# Reshaping a minibinder against an ArsR family transcriptional regulator

Target sequence: MHRKIPLDNQKLFEKIGELSNISKFRIIELTQNKEISITLLAKKANLAFNKCSNYCSELENLNLVMKEKKGKNVFVKSKVNLGKLSSVLNTLSTRL

Starting binder, 94 residues: SEEEEEELTEEDEEEVKEAIEALEELADALTEELKEQASEETVELFKQLAGGLLKAAKEEVKKKKSLKARKQVIKKYMQIIPFLFLLIMAQANQ

Computed backbone of the complex, before any changes:
Amino acid sequence: MHRKIPLDNQKLFEKIGELSNISKFRIIELTQNKEISITLLAKKANLAFNKCSNYCSELENLNLVMKEKKGKNVFVKSKVNLGKLSSVLNTLSTRL
Amino acid sequence: SEEEEEELTEEDEEEVKEAIEALEELADALTEELKEQASEETVELFKQLAGGLLKAAKEEVKKKKSLKARKQVIKKYMQIIPFLFLLIMAQANQ
């Protein structure tokens, strides 16, 4: 049984804000249904390779993706199912 | 941002209200998606935390003076709330 999060939610919200960014969400989207190499993922997400690699490591530490080395390449796949979230986010963000 | 204070028109106020409603719709959609994948306890945890984030967003919006700054706050929370969903999903899969 999970406990309620304490009333000091400001620190939690600040940490979530620090961890969140659009590129990490994009990585989760791109790896929903298939594993993809970090090299190709960086291109699709419009990121420098080192930045993409660092984001994938952060996401792995958060248990949001898995990484598997296959030869010279590292492949990434999401561990969470977004369902319709990507479509909803895109629709609502265009209102801003 | 801008040096001068920008007074919000009635149209600006309605635009901010609609943007906040979009944020609330996002939280509701995430709650419904979570119901498909997680326990009632996990869903309740998300609802409590997302509710806190929505309250924080509304309070932060009130502190901003311009339409642009208010919308920027809402855009920030449009990233934070879905990331909370991801973290809760990752934890529930443990």

The site is largely hydrophobic. Helix 3 of the binder lies against target I16, L19, F25 and L64, helix 1 runs along target L85, V88, L92 and R95, and helix 2 covers target L12 and F13.

None of these binders has been made or assayed, so every structure and outcome is a computed prediction. Each step makes substitutions in the binder and is compared with the parent sequence, the best design up to that point.

## F83L and Q94E

If I introduce F83L and Q94E, does predicted binding go down? Yes, it drops sharply.

In the parent, binder F83 spreads across target I16, L19, S20, K24 and L62, while loop residue Q94 only grazes target N63. Leucine offers less surface and glutamate adds a charge, but the variant has no reliable pose to show which matters.

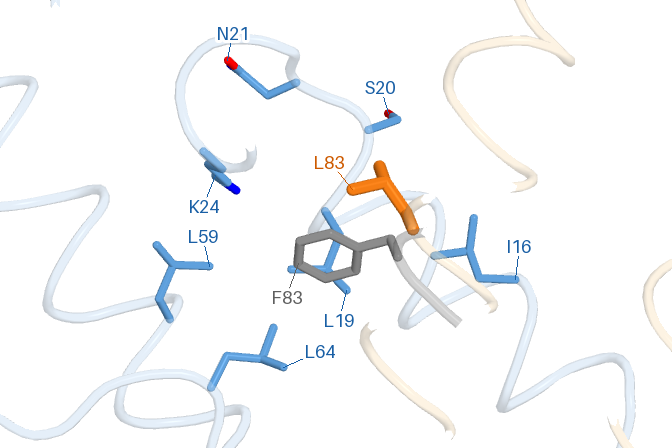
F83L near target I16, L19 and S20, with the old side chain gray, the new one orange and target residues blue. Throughout, dashed lines are the polar contacts of just the one model drawn; the text goes by what most predictions agree on, which may be fewer bonds.

## E25Y, L53F and N93M

Are E25Y, L53F and N93M an upgrade over the parent sequence? No, they are a large predicted downgrade.

Tyrosine cannot keep binder E25's salt bridge to target R95, and methionine lacks the amide with which N93 can hydrogen-bond to the target K79 backbone. L53F adds bulk beside target F13. The model cannot place this variant confidently, so any of these could contribute.

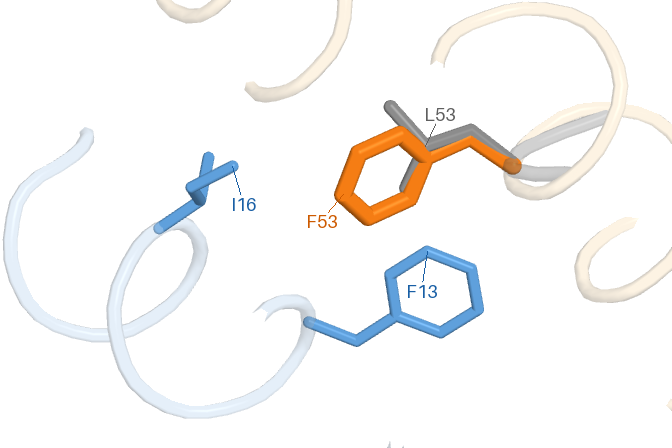
L53F beside target F13 and I16.

## A22V and L30K

What do A22V and L30K do to binding? They are predicted to weaken it greatly.

On helix 1, binder A22 just reaches target L92 and R95, and L30 rests against target L85. Putting a charge into that leucine pairing is a plausible cost, though no dependable pose emerges to support the idea.

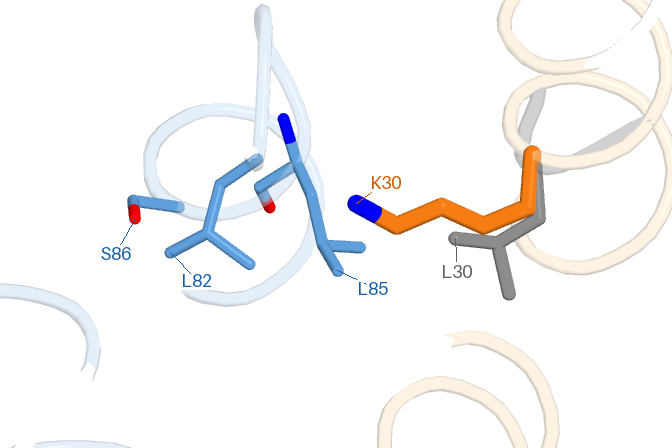
L30K near target L82, L85 and S86, with the variant overlaid on the parent's pose.

## L26R and L49A

Would swapping the parent for the L26R, L49A variant improve our hit? No, it is a major predicted setback.

Binder L26 nestles against target L89 and L92, and L49 against target L12 and F13. One hydrophobic contact residue becomes charged and the other shrinks, which may explain why the binder's position becomes uncertain.

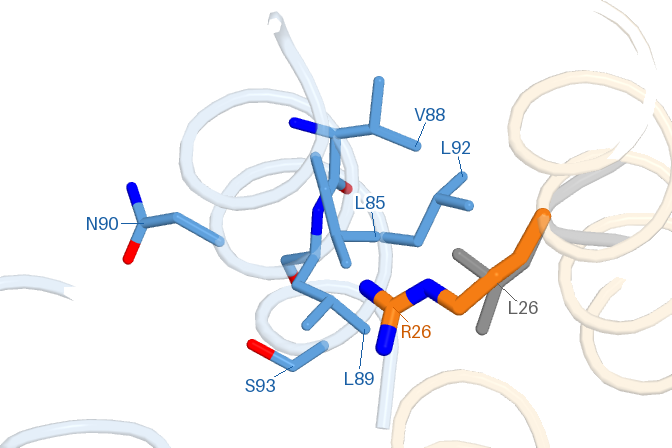
L26R among target V88, L89 and L92, with the variant superimposed on the parent's pose.

## Q48Y and L49A

Do Q48Y and L49A hurt or help? They hurt predicted binding.

Binder Q48 has no stable contact, whereas Y48 reaches target L7. But A49 gives up the leucine's hold on target L12 and only brushes L7 and F13. The new aromatic contact apparently does not make up for the lost packing on helix 2.

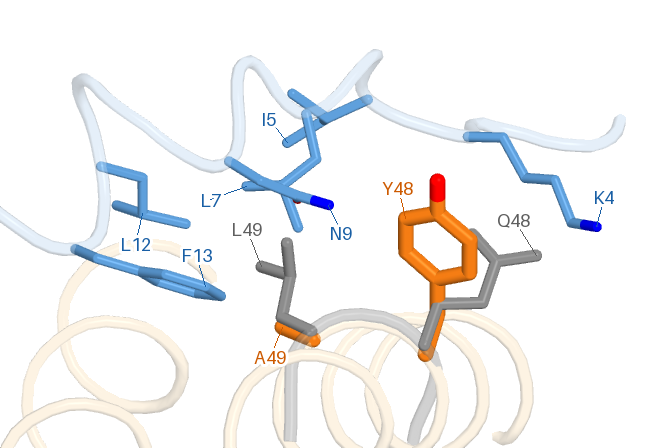
Q48Y and L49A near target L7, L12 and F13.

## A22I, F83A and L87I

Could you say whether A22I, F83A and L87I are favourable? Yes, the prediction is strongly favourable, and this becomes the parent sequence.

Binder I22 fills out against target L92, R95 and L96. A83 keeps only target I16 and L19, while position 87 trades target L62 for L12, K15, I16 and L19. Binder L84 gains target L12 and L86 gains target L19 and L85, although L53 leaves target F13 and I80 leaves target G17.

Removing the large ring may let helix 3 settle more snugly, but the credit belongs to the three substitutions together.

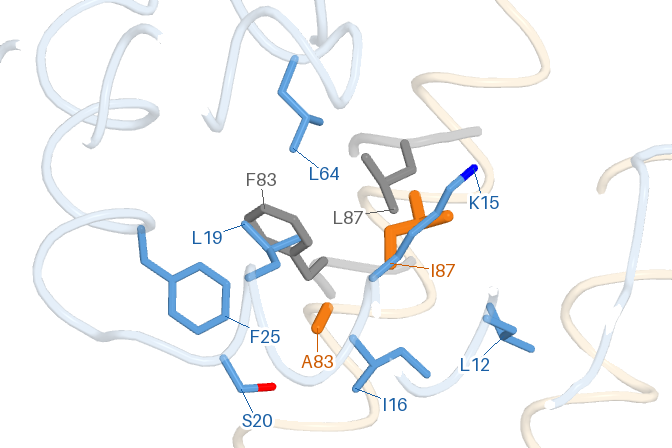
F83A and L87I with target L12, K15, I16 and L19.

## A29G and A83K

With A29G and A83K, does predicted binding fall? Yes, steeply.

Glycine removes the methyl group that meets target V88 and tends to destabilize helices. Lysine brings a long, charged chain to where binder A83 meets target I16 and L19. Both are plausible liabilities, and no trustworthy pose results.

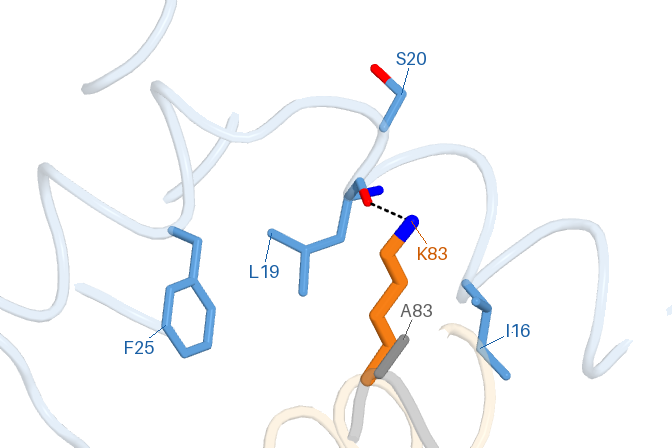
A83K near target I16, L19 and F25.

## E25K and L84I

Do E25K and L84I upgrade the parent? No, they are a severe downgrade in the model.

Binder E25 lies against target L92 and pairs with R95, which lysine would be expected to repel. L84I moves a branch closer to the backbone beside target L12 and I16. Without a convincing pose, both explanations remain tentative.

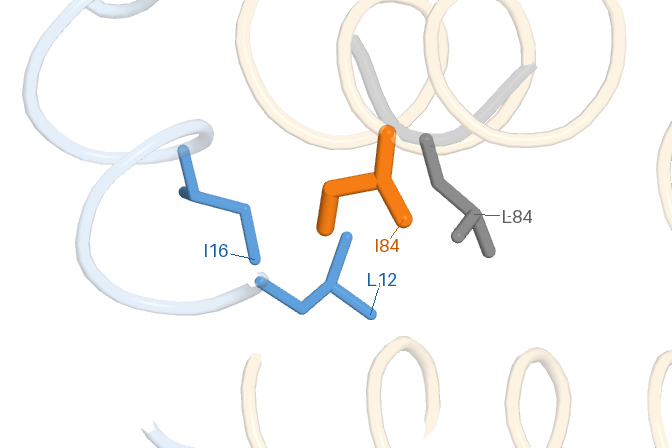
L84I beside target L12 and I16.

## P82L and L86F

What effect do P82L and L86F have? They markedly weaken predicted binding.

Binder position 82 exchanges target L85 for F25 and keeps L89. F86 loses target L85 but adds I28, L64, V80 and L82. Meanwhile, on helix 1, L26 loses target L89, A29 loses target V88 and E33 shifts from target G83 to L85. Extra bulk on helix 3 may be prying helix 1 away.

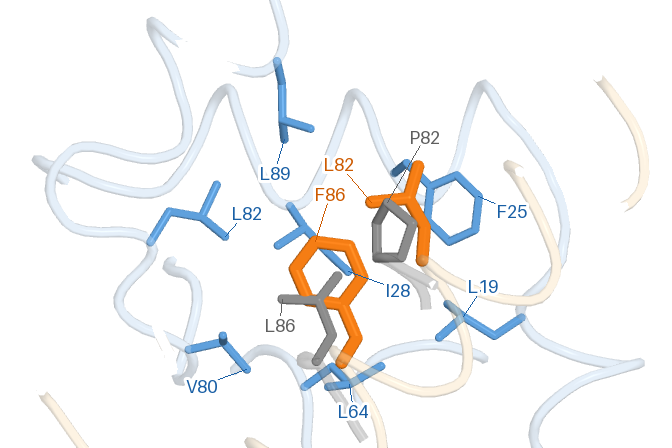
P82L and L86F among target L19, F25, I28, L64 and L89.

## L49F, Q79N and F85H

Would switching to L49F, Q79N and F85H improve our hit? No, the model shows a large setback.

The partners hardly change: binder 49 still meets target L12, 79 still skims target S20, and 85 still meets target L85. Binder P82 does lose target L85. Histidine may be too polar for that leucine, but the contacts do not explain so large a loss.

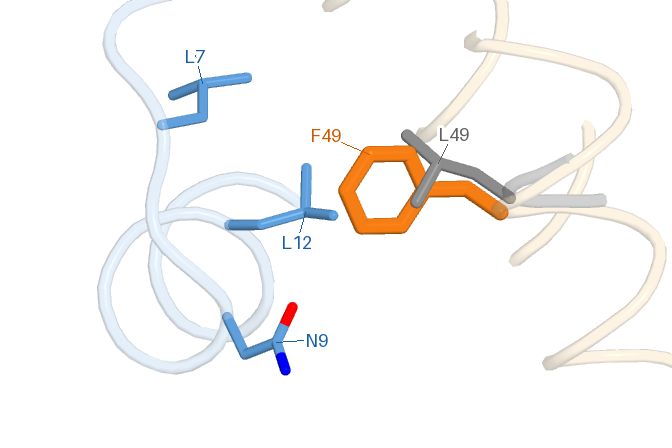
L49F near target L7, N9 and L12.

## E33S, I80L and A83V

Do E33S, I80L and A83V help or hurt? They hurt badly in the prediction.

Binder E33 lies over target G83 and hydrogen-bonds to the K84 backbone, a reach serine may lack. I80L and A83V both reshape the surface facing target I16, where valine could be a tight fit. The variant's placement is too uncertain to tell.

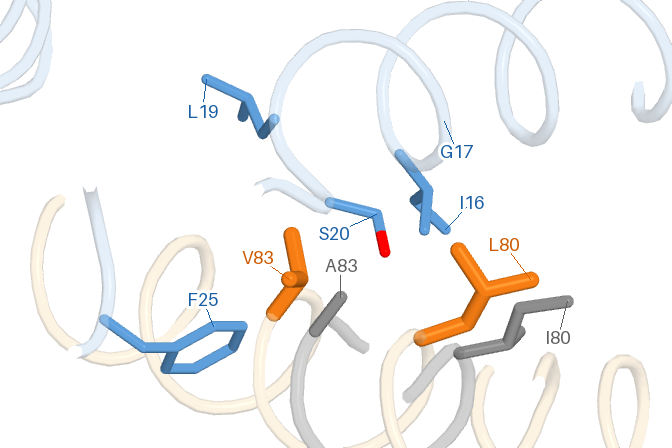
I80L and A83V near target I16, L19 and S20.

## Q79L and Q91E

May I ask whether Q79L and Q91E are favourable? Yes, predicted binding improves, and both are carried forward.

Where binder Q79 only skims target S20, L79 sits against both S20 and F25, and P82 also gains that ring. E91 turns a glancing contact with target K15 into a salt bridge. Added hydrophobic cover and charge pairing could each contribute.

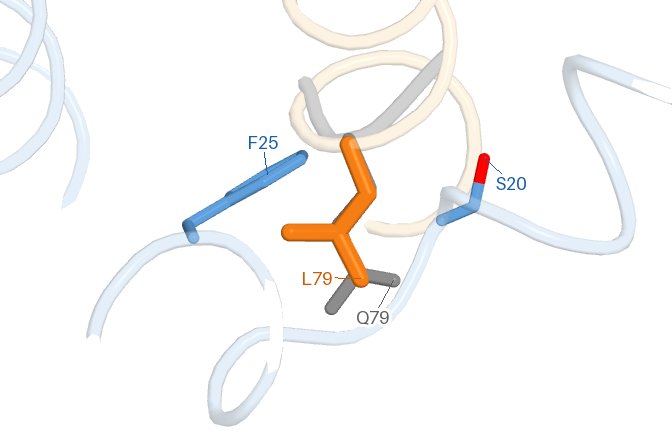
Q79L beside target S20 and F25.

## A56M and I80K

If I add A56M and I80K, does predicted binding go down? No, it goes up, and this is the new parent sequence.

Binder A56 has no lasting contact, but the longer M56 reaches target F13, restoring a contact helix 2 had lost. K80 still lies against target I16, presumably through its hydrocarbon stem, and binder L86 gains target L64. In this model, E91 sits against target P6 instead of pairing with K15.

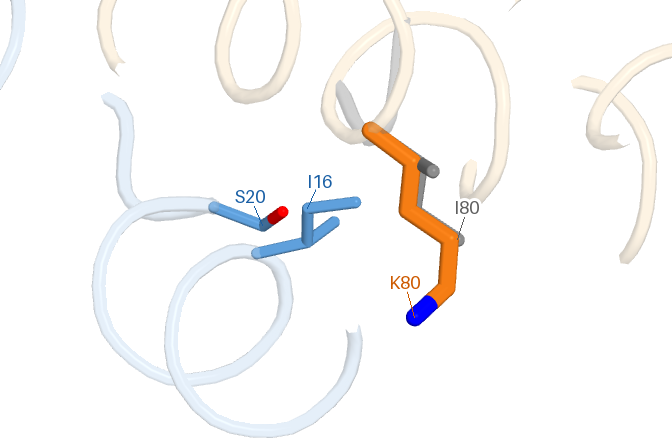
I80K beside target I16 and S20.

## E25I, L79V and E91I

Are E25I, L79V and E91I an upgrade? No, they are a steep predicted downgrade.

Binder I25 loses both target L92 and the R95 salt bridge. V79 retains target S20 and F25, while I91 leaves target P6 and scarcely reaches I5. Binder I22, A29 and E33 lose target L96, V88 and G83 respectively, suggesting that helix 1 loosens.

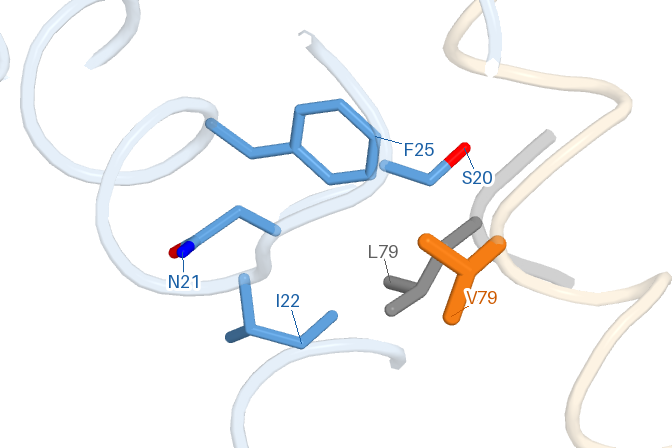
L79V near target S20, I22 and F25.

## I22F, I88P and Q94E

What do I22F, I88P and Q94E do to binding? The model has them weakening it substantially.

Binder F22 trades target L96 for T91. Despite a few gains elsewhere, E25 loses its salt bridge, and both E25 and L26 leave target L92, perhaps displaced by the ring. Position 88 has no persistent contact before or after, but proline could distort helix 3. E94, like Q94, only grazes target N63.

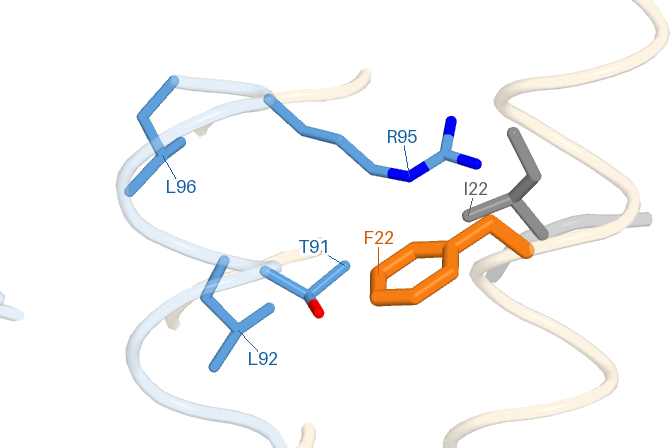
I22F with target T91, L92, R95 and L96.

## E33K and I88M

Would the E33K, I88M variant improve our hit? No, it is a big predicted setback.

Binder K33 loses the hydrogen bond to the target K84 backbone and only brushes target N81, L82 and G83. M88 still finds no steady partner. Helix 1 also sheds contacts with target L92, V88 and N81, so the glutamate may help anchor it.

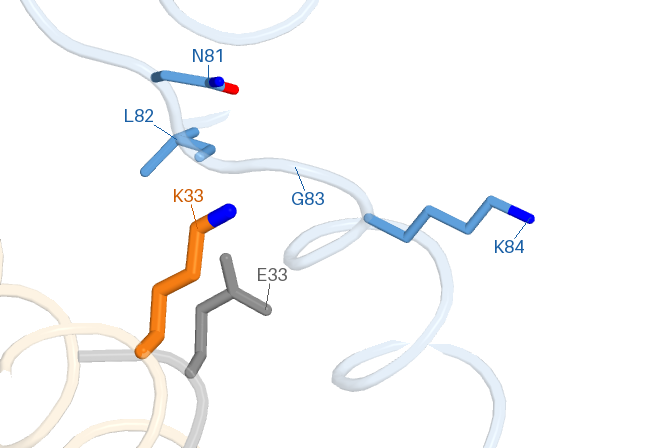
E33K beside target N81, L82, G83 and K84.

## L26R and L84I

Do L26R and L84I hurt or help? They hurt predicted binding considerably.

Binder R26 reaches target V88, T91 and L92, but I22 loses target L92 and L96, and E25 loses target L92. I84 keeps target I16 and drops L12. Arginine seems to disrupt this hydrophobic patch, consistent with its earlier result, though neither substitution is tried alone.

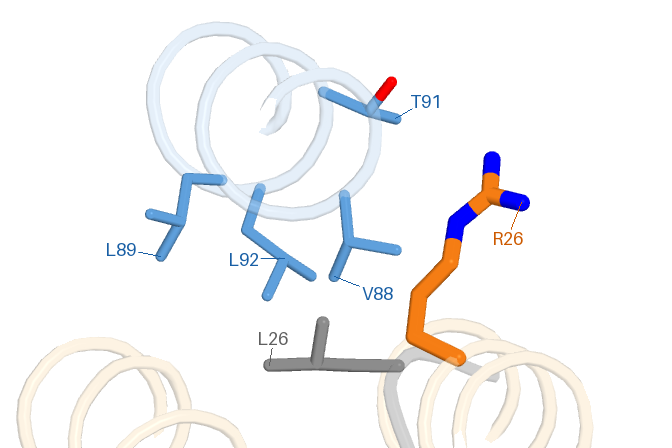
L26R among target V88, L89, T91 and L92.

## What this target wants from a binder

The best design comes from step 13 and is predicted to bind far better than the start, with a confidently modelled interface. It carries A22I, A56M, Q79L, I80K, F83A, L87I and Q91E.

Final sequence: SEEEEEELTEEDEEEVKEAIEILEELADALTEELKEQASEETVELFKQLAGGLLKMAKEEVKKKKSLKARKQVIKKYMLKIPALFLIIMAEANQ

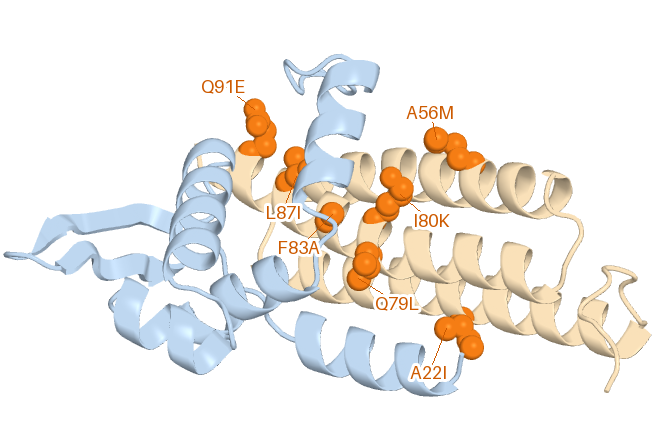
The final complex, with the target pale blue, the binder pale orange and side chains that differ from the start as orange spheres.

Because substitutions come in groups, single-position preferences are inferences. The predictions favor a closely fitted hydrophobic face on binder helix 3: small A83 with aliphatic L84 and I87 around target L12, I16 and L19; L79, P82 and L86 around target F25; and F85 against target L85. On helix 2, they favor L49 against target L12 and a long, nonpolar M56 reaching target F13.

On helix 1, they favor I22, L26, A29 and L30 along the target's hydrophobic strip from L85 to L96. Polar anchors complete the interface: binder E25 pairs with target R95, while E33, Q37 and N93 hydrogen-bond to the backbone of the target's K79 to K84 loop.

The predictions disfavor designs with positive charge at binder 25, 26, 30, 33 or 83, extra bulk at 82 and 86, an aromatic ring at 22, alanine at 49 or proline at 88. Lysine is accommodated at 80, so charge is best judged position by position, and new contacts appear worthwhile only when they leave the neighbouring helices seated.